Q: A phenylalanine lies on a strand of the target site, with glycines and tyrosines nearby. The protein is a probable bacterial inosine/xanthosine triphosphatase, and its partner is a 66-residue minibinder.

Target sequence: MKKVIIASKNPVKIKAAKQGLEQMFPDQEFECVGVSVPSNVSDQPMSDEETFLGAKNRADNASGSDKDADFHIGIEGGIAQINNEMQAFAWVVIKSGEQYGKSRTGTFFLPKQVVDLIREGKELGEADDLVFNRDNSKQKSGAVGILTGDLISRTSYYTEAVILALIPFKNETLY

Starting binder: QASLYDQFMAAVDAVPESQQRYVIRRYARELRRRGVSFDAAQAEYETLLKQYGLPDDGETFTDVDI

Structure prediction before any mutation:
Amino acid sequence: MKKVIIASKNPVKIKAAKQGLEQMFPDQEFECVGVSVPSNVSDQPMSDEETFLGAKNRADNASGSDKDADFHIGIEGGIAQINNEMQAFAWVVIKSGEQYGKSRTGTFFLPKQVVDLIREGKELGEADDLVFNRDNSKQKSGAVGILTGDLISRTSYYTEAVILALIPFKNETLY
Amino acid sequence: QASLYDQFMAAVDAVPESQQRYVIRRYARELRRRGVSFDAAQAEYETLLKQYGLPDDGETFTDVDI
Repeated sequence: MKKVIIASKNPVKIKAAKQGLEQMFPDQEFECVGVSVPSNVSDQPMSDEETFLGAKNRADNASGSDKDADFHIGIEGGIAQINNEMQAFAWVVIKSGEQYGKSRTGTFFLPKQVVDLIREGKELGEADDLVFNRDNSKQKSGAVGILTGDLISRTSYYTEAVILALIPFKNETLY
Repeated sequence: QASLYDQFMAAVDAVPESQQRYVIRRYARELRRRGVSFDAAQAEYETLLKQYGLPDDGETFTDVDI
């Protein structure tokens, strides 16, 4: 049984971490536990570099809270302007011992109404709720789910990135 | 002389239910800026979500979901 600390109590992020680990290491069992830790960056990262740093800080802070776990996983969502458009993505940073694995989810571009609200100071989730008329819900799909009609769920979106971040740990002699 | 708490809860009451958690998040972030520990601000955030009957999806007041 491997112990995994996710630097979030968000059930979607915990599920994505567990699914990614089980797919990469199908012969192993994982106990995944979420913890609340700070990112030490802006509340909504507005650049690729800040988003990466947020994910890394979460993994490092989770490591500080339980050094005996086999993996510490930070997931940080963010946005960045590219030309006159705004992209959304998340960074995944996985720490095991002194080694790191890292990846970024696929990038998608936000609709203009969402972009306008973010520029007015709204969070991405807040802007999505206003534009898409979503109620508060534990089953909220996030922007990626809404915009793809759930062809890509929040869970599958993060799961792919977790798998990619695990590459060095499955290929230890190469990294 | 309305307290920080009273000002923010009035703001929470002034928006539709679907927006209330974002105002509560901003309150918890303001507590952090004023020197409240991360753990204490997080606990207050969770308490207020429960008080307003809002779903607890396990997000911290600093999490950003895509």

How should I read the comparisons?

A: All structures and outcomes here are computed by a structural model, so they are plausible but unverified. Each mutant is compared with the parent sequence, the best design so far, which at first is the starting binder.

Q: The binder's Gln19 rests against target Leu130, and its Phe38 against target Ser36, Val37 and Pro38. How do Gln19 to Tyr and Phe38 to Val together change predicted affinity?

A: They probably lower it. The model cannot place this mutant reliably. Valine may be too small to cover that target loop, though either replacement could be responsible.

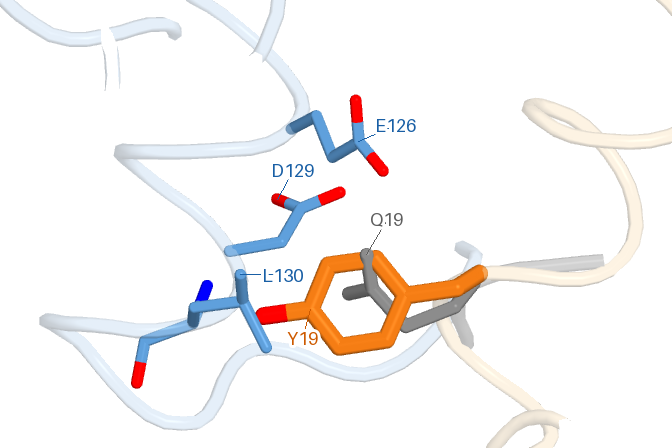
Gln19 to Tyr, laid onto the parent's pose near Glu126, Asp129 and Leu130, with the old side chain gray, the new one orange and target residues blue. The close-ups each come from a single predicted structure, whose polar contacts are dashed; the discussion ignores those that don't recur across predictions.

Q: Binder Asp57 only grazes target Lys9, Asn10 and Pro11. Does a mutant with Asp57 to Gln and Gln19 to Leu hold the target more tightly?

A: Seemingly not; its predicted grip stays similar. Leu19 still meets target Leu130, and Gln57 remains peripheral, now also brushing Lys140. The interface changes little.

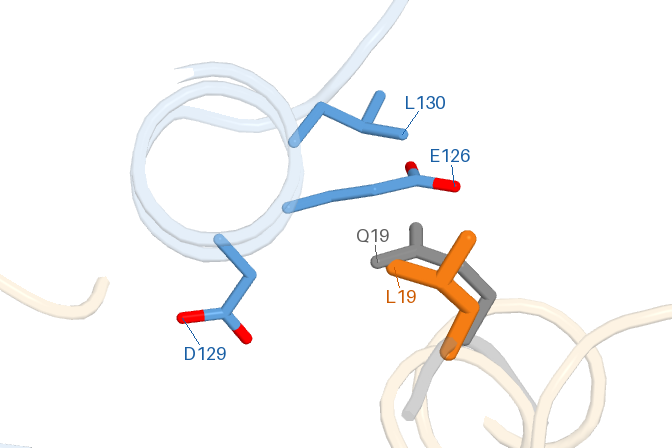
Gln19 to Leu, with target Glu126, Asp129 and Leu130.

Q: Binder Tyr22 lies over target Gly125, Glu126 and Asp129, hydrogen bonding to Asp129 and the Gly125 backbone. With Tyr22 to Arg and Asp57 to Glu, would you expect a stronger or weaker binder?

A: Weaker, by prediction, with no dependable bound structure. Losing the well-seated ring seems a likelier cause than lengthening a peripheral acid, but the pair cannot separate them.

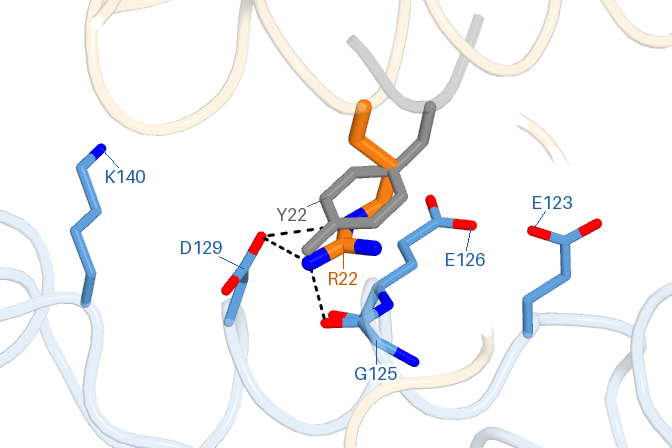
Tyr22 to Arg, with target Glu123, Gly125, Glu126 and Asp129.

Q: I'm thinking about Glu17 to Arg with Arg29 to Glu. Binder Glu17 skims target Asn136, while Arg29 forms salt bridges with target Asp43 and Glu123. Worth it?

A: Probably not; binding is predicted to fall. The placement is uncertain, but an acid at position 29 would plausibly repel those target carboxylates.

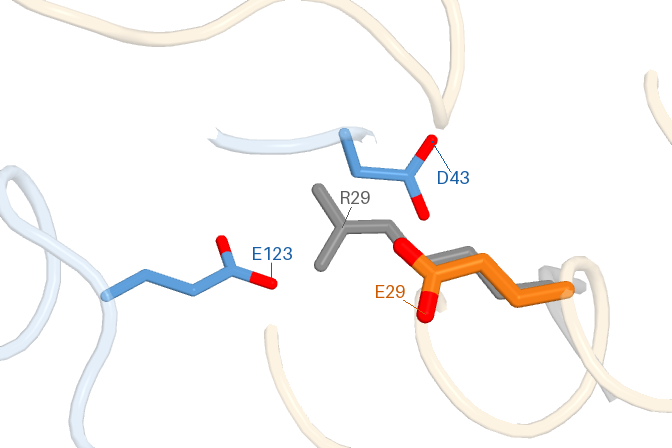
Arg29 to Glu, with target Asp43 and Glu123.

Q: Binder Arg25 pairs with target Glu123. The terminal Ile66 nestles among target Gly77, Gly78, Phe89, Phe108 and Tyr157, with a backbone hydrogen bond to Ala143. How do Arg25 to Gln and Ile66 to Asp change affinity?

A: The prediction is that they lower it, and no clear binding arrangement emerges. Burying a charge in an aromatic pocket and giving up a salt bridge could both be costly.

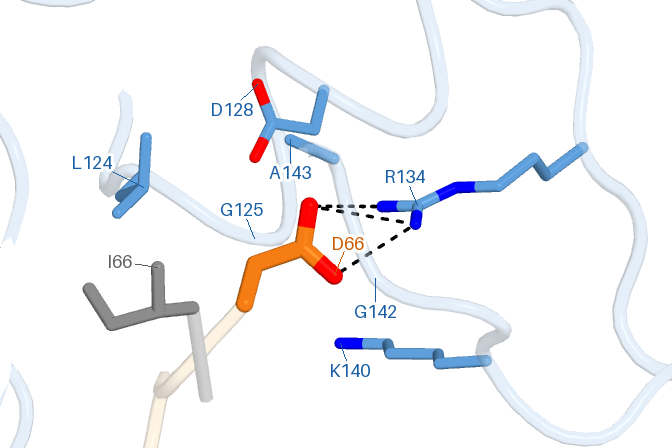
Ile66 to Asp, with target Leu124, Asp128, Arg134 and Ala143.

Q: Does Arg29 to Asn alone, replacing the binder's link to target Asp43 and Glu123, tighten the hold?

A: Seemingly not; the modelled grip is about the same. Asn29 hydrogen bonds to Asp43, and binder Asp65 gains a salt bridge with target Arg134. A neutral polar residue apparently suffices at 29.

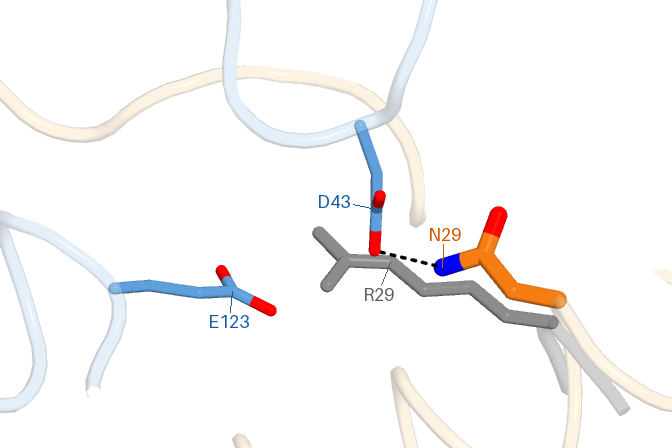
Arg29 to Asn, with target Asp43 and Glu123.

Q: If binder Glu17, on the fringe by target Asn136, became Lys, would the result be stronger or weaker?

A: Neither; predicted binding is comparable. Lys17 hydrogen bonds to Asn136 through its backbone, which may explain why reversing the side chain's charge matters little.

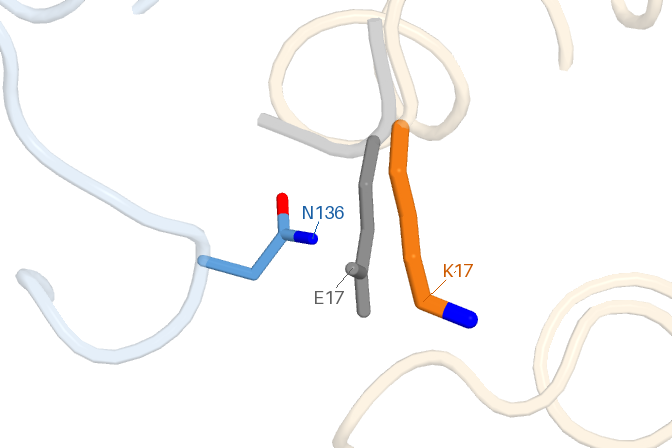
Glu17 to Lys, with target Asn136.

Q: Binder Arg21 also just reaches target Asn136. Is Arg21 to Gln with Glu17 to Gly worth it?

A: Not for binding; no change is expected. Gly17 has no steady contact, Gln21 hydrogen bonds to Asn136, and binder Asp65 settles against target Gly125. This edge seems tolerant.

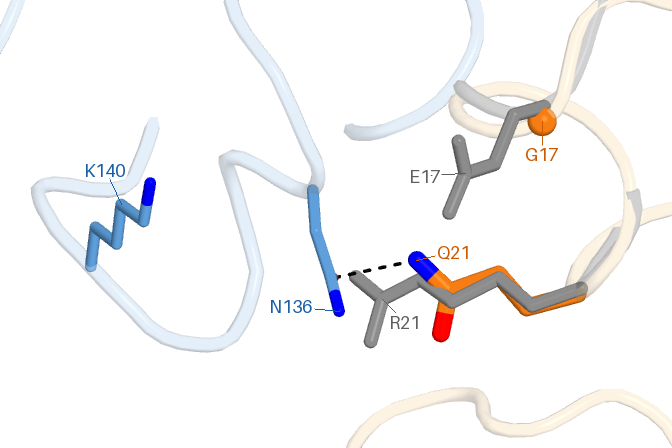
Arg21 to Gln and Glu17 to Gly, with target Asn136 and Lys140.

Q: Binder Gln19 and Tyr22 both contact the target's stretch from Gly125 to Leu130. How do Gln19 to Glu and Tyr22 to Arg change affinity?

A: They are predicted to lower it, leaving the bound position unresolved. The lost ring is again a suspect, though Glu19 also brings an acid toward an acidic surface.

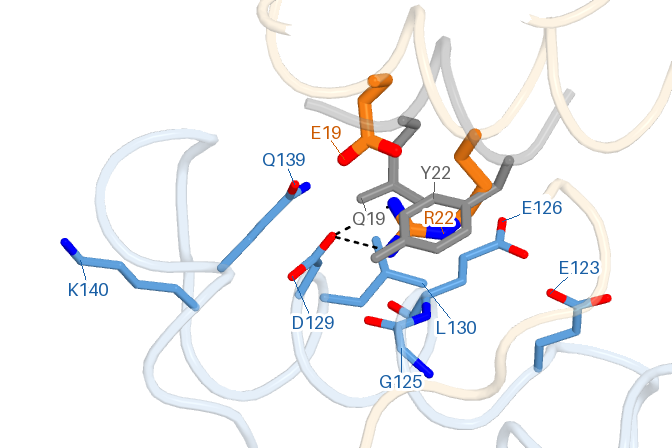
Tyr22 to Arg and Gln19 to Glu, with target Glu126, Asp129 and Leu130.

Q: In the binder's tail, Thr60 leans on target Ser36 and Asp65 pairs with target Arg154. Does Thr60 to Ser with Asp65 to Glu hold more tightly?

A: Seemingly yes, in the prediction, and this becomes the parent sequence. Ser60 only brushes target Ser36 and Arg58, while Glu65 lies against Gly125 and pairs with Arg134. Its extra reach may help, but neither replacement can take the credit alone.

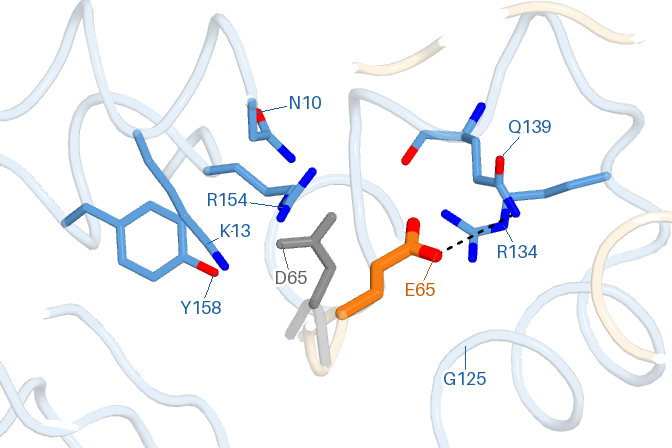
Asp65 to Glu, with target Gly125, Arg134 and Arg154.

Q: Binder Thr62 hydrogen bonds to target Arg58. Ile66 now touches target Gly77, Phe108 and Tyr157, with its backbone bonded to Arg154. Would Thr62 to Asp with Ile66 to Val be stronger or weaker?

A: Stronger, as modelled, and both are carried forward. Asp62 forms a salt bridge with Arg58 and bonds to the target's Ser39 backbone, though it nears the like-charged Asp43. Val66 meets target Gly77, Ala88, Phe89, Phe108 and Leu124, and bonds backbone to backbone with Ala143. Binder Asp63 gains target Lys13, while Glu65 leaves Arg134. Better charge pairing, a better pocket fit or both could explain the gain.

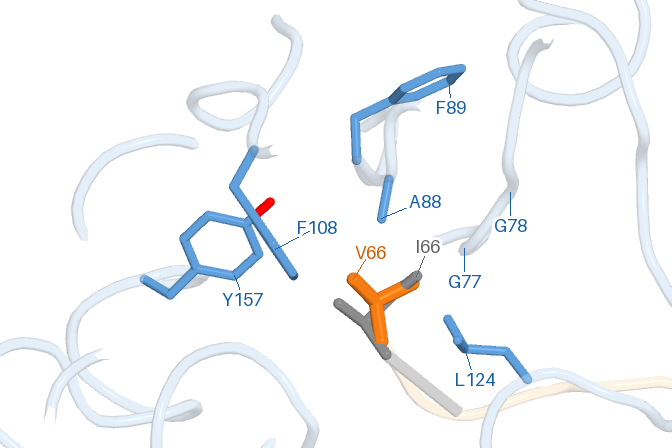
Ile66 to Val, with target Gly77, Ala88, Phe89, Phe108 and Leu124.

Q: What about Phe38 to Ala, at the binder's contact with target Ser36, Val37 and Pro38? Worth it?

A: Probably not; binding is predicted to fall sharply, and the model finds no convincing placement. A methyl group presumably cannot replace the ring's broad contact with that loop.

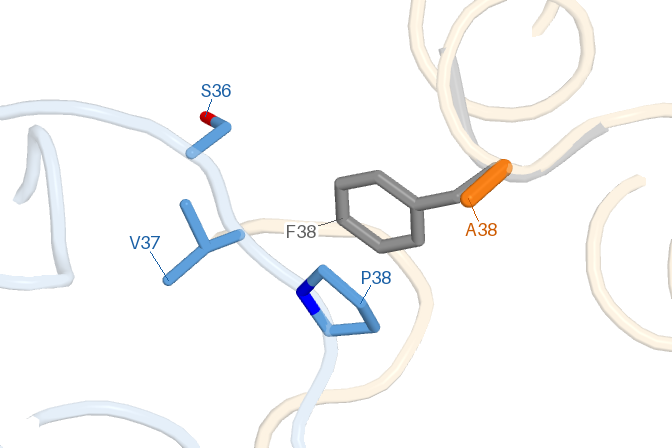
Phe38 to Ala, laid onto the parent's pose beside target Ser36, Val37 and Pro38.

Q: Binder Tyr22 now spans target Glu123, Gly125, Glu126 and Asp129, with hydrogen bonds to Gly125, Asp129 and Gln139. How does Tyr22 to Arg alone change affinity?

A: It probably lowers it greatly, according to the model. Arg22 pairs with Asp129 and touches target Glu126 and Asn136, but the tyrosine's hydrogen bonds vanish. Binder Gln19 and Arg25 also lose their partners, although Arg33 gains target Asp43. This acidic patch seems to need the ring's shape and hydroxyl more than an opposite charge.

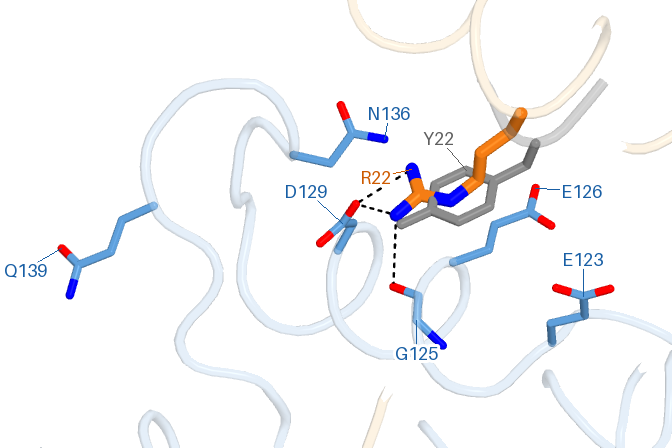
Tyr22 to Arg, with target Gly125, Glu126, Asp129 and Asn136.

Q: Binder Phe38 covers the target loop at Val37, and Val66 occupies the pocket by target Phe89. Does Phe38 to Leu with Val66 to Gln grip more tightly?

A: Seemingly not; its predicted grip loosens greatly, and the structure of the complex is uncertain. Losing the ring and putting a polar amide in a greasy pocket may each contribute.

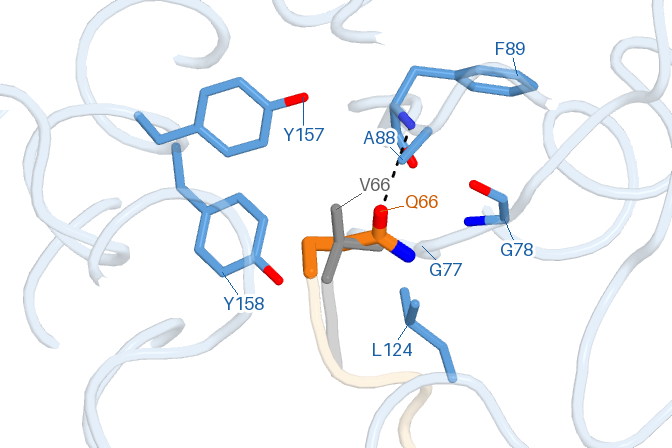
Val66 to Gln, with target Gly77, Ala88, Phe89 and Leu124.

Q: Binder Asp63 pairs with target Lys13 and Arg58 but sits near the acidic Glu76. Would Asp63 to Glu be stronger or weaker?

A: Stronger, by prediction, giving a new parent sequence. Glu63 keeps Lys13, gives up Arg58 and hydrogen bonds to target Ser8. The longer side chain seems to ease repulsion from Glu76. Binder Asp62 also clears target Asp43, and Arg33 pairs with that acid instead, while Glu65 loses a salt bridge to target Arg154.

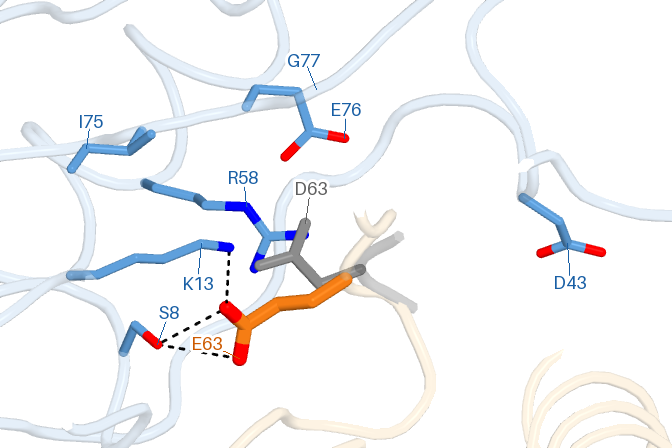
Asp63 to Glu, with target Ser8, Lys13, Arg58 and Glu76.

Q: Binder Glu59 hydrogen bonds to target Asn10 and pairs with Arg154. Is Glu59 to Asp worth it?

A: Probably, yes. A gain in binding is predicted, and the replacement is kept. Asp59 retains Asn10 and switches to target Lys13. The shorter acid may fit this spot better, though swapping salt bridges does not fully explain the gain.

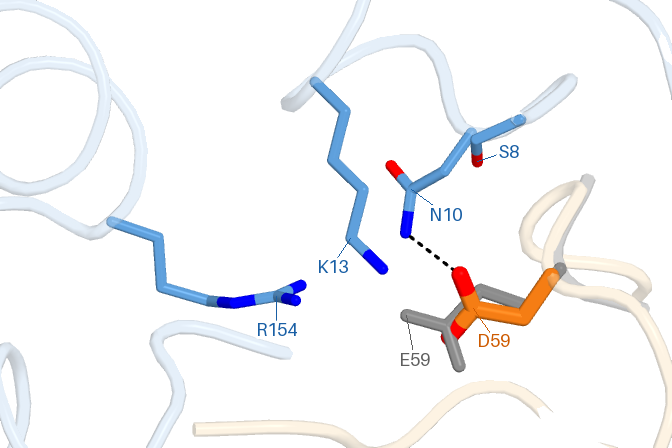
Glu59 to Asp, with target Asn10, Lys13 and Arg154.

Q: Binder Arg25 pairs with target Glu123, and Phe38 still covers target Ser36 through Pro38. How do Arg25 to Tyr and Phe38 to Tyr change affinity?

A: A large drop is predicted. Tyr38 keeps the loop contacts and adds a hydrogen bond to the target's Val37 backbone. Tyr25, however, finds no steady partner, and binder Tyr22 slips off Glu123, which casts suspicion on position 25.

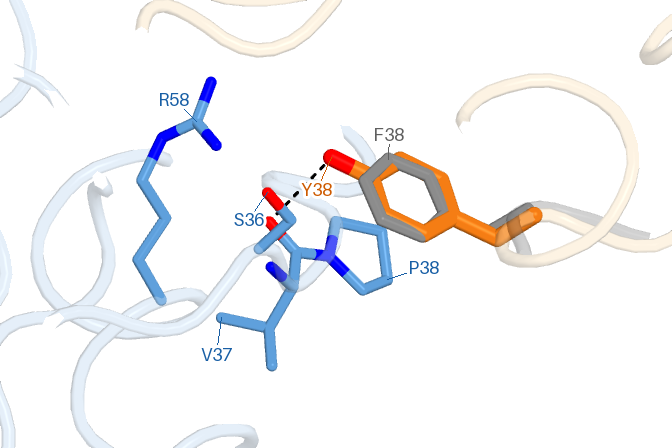
Phe38 to Tyr, with target Ser36, Val37, Pro38 and Arg58.

Q: Binder Glu65 touches target Gly125 and Gly142 and pairs with Arg134, close to the acidic Asp128. Does Glu65 to Asp, with Phe38 to Tyr at the target loop, tighten the hold?

A: Seemingly not; the computed grip stays similar, so the parent sequence stands. Asp65 pairs with target Lys13 and Arg154, and Tyr38 again bonds to Val37. Tyrosine thus looks tolerable at 38, suggesting that losing Arg25 drove the previous mutant's predicted drop.

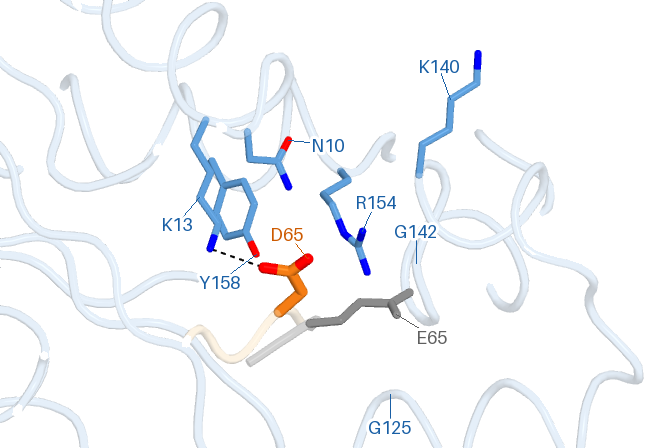
Glu65 to Asp, with target Lys13, Gly125, Gly142 and Arg154.

Q: Which design comes out best overall?

A: The one carrying Glu59 to Asp, Thr60 to Ser, Thr62 to Asp, Asp63 to Glu, Asp65 to Glu and Ile66 to Val, all in the tail. It is predicted to bind far better than the starting binder, with a confidently modelled interface.

Final binder: QASLYDQFMAAVDAVPESQQRYVIRRYARELRRRGVSFDAAQAEYETLLKQYGLPDDGDSFDEVEV

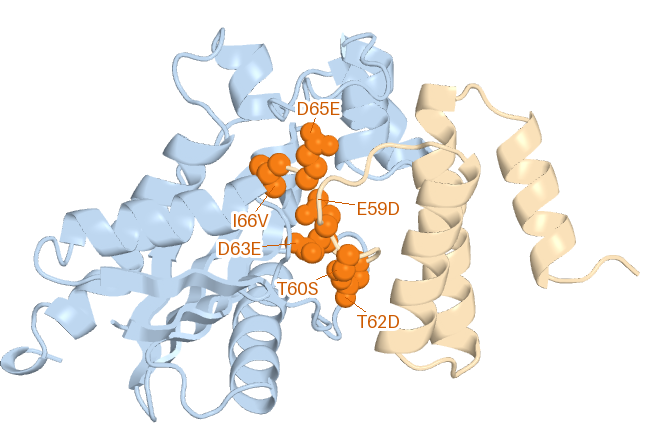
The final complex, with the target pale blue, the binder pale orange and side chains that differ from the start as orange spheres.

Q: What does this target want from a binder?

A: The predictions favor tyrosine at binder position 22 against target Gly125 and Asp129, and an aromatic ring at 38 over target Ser36 through Pro38. Mutants that also test positions 25 and 66 point to arginine at 25 for target Glu123, and a branched hydrophobic residue such as valine at 66 for the pocket by Phe89 and Phe108.

They also favor an acidic tail in which side-chain length matters: Asp59 and Glu63 toward target Lys13, Asp62 toward Arg58, and either acid at 65. Binder positions 17, 21 and 57 look forgiving, and 29 accepts asparagine.

The clearest things to avoid are arginine at 22 and alanine at 38. On the weaker evidence of paired replacements, the predictions also disfavor other nonaromatic residues at 38, losing Arg25, an acid at 29, and polar or charged side chains at 66.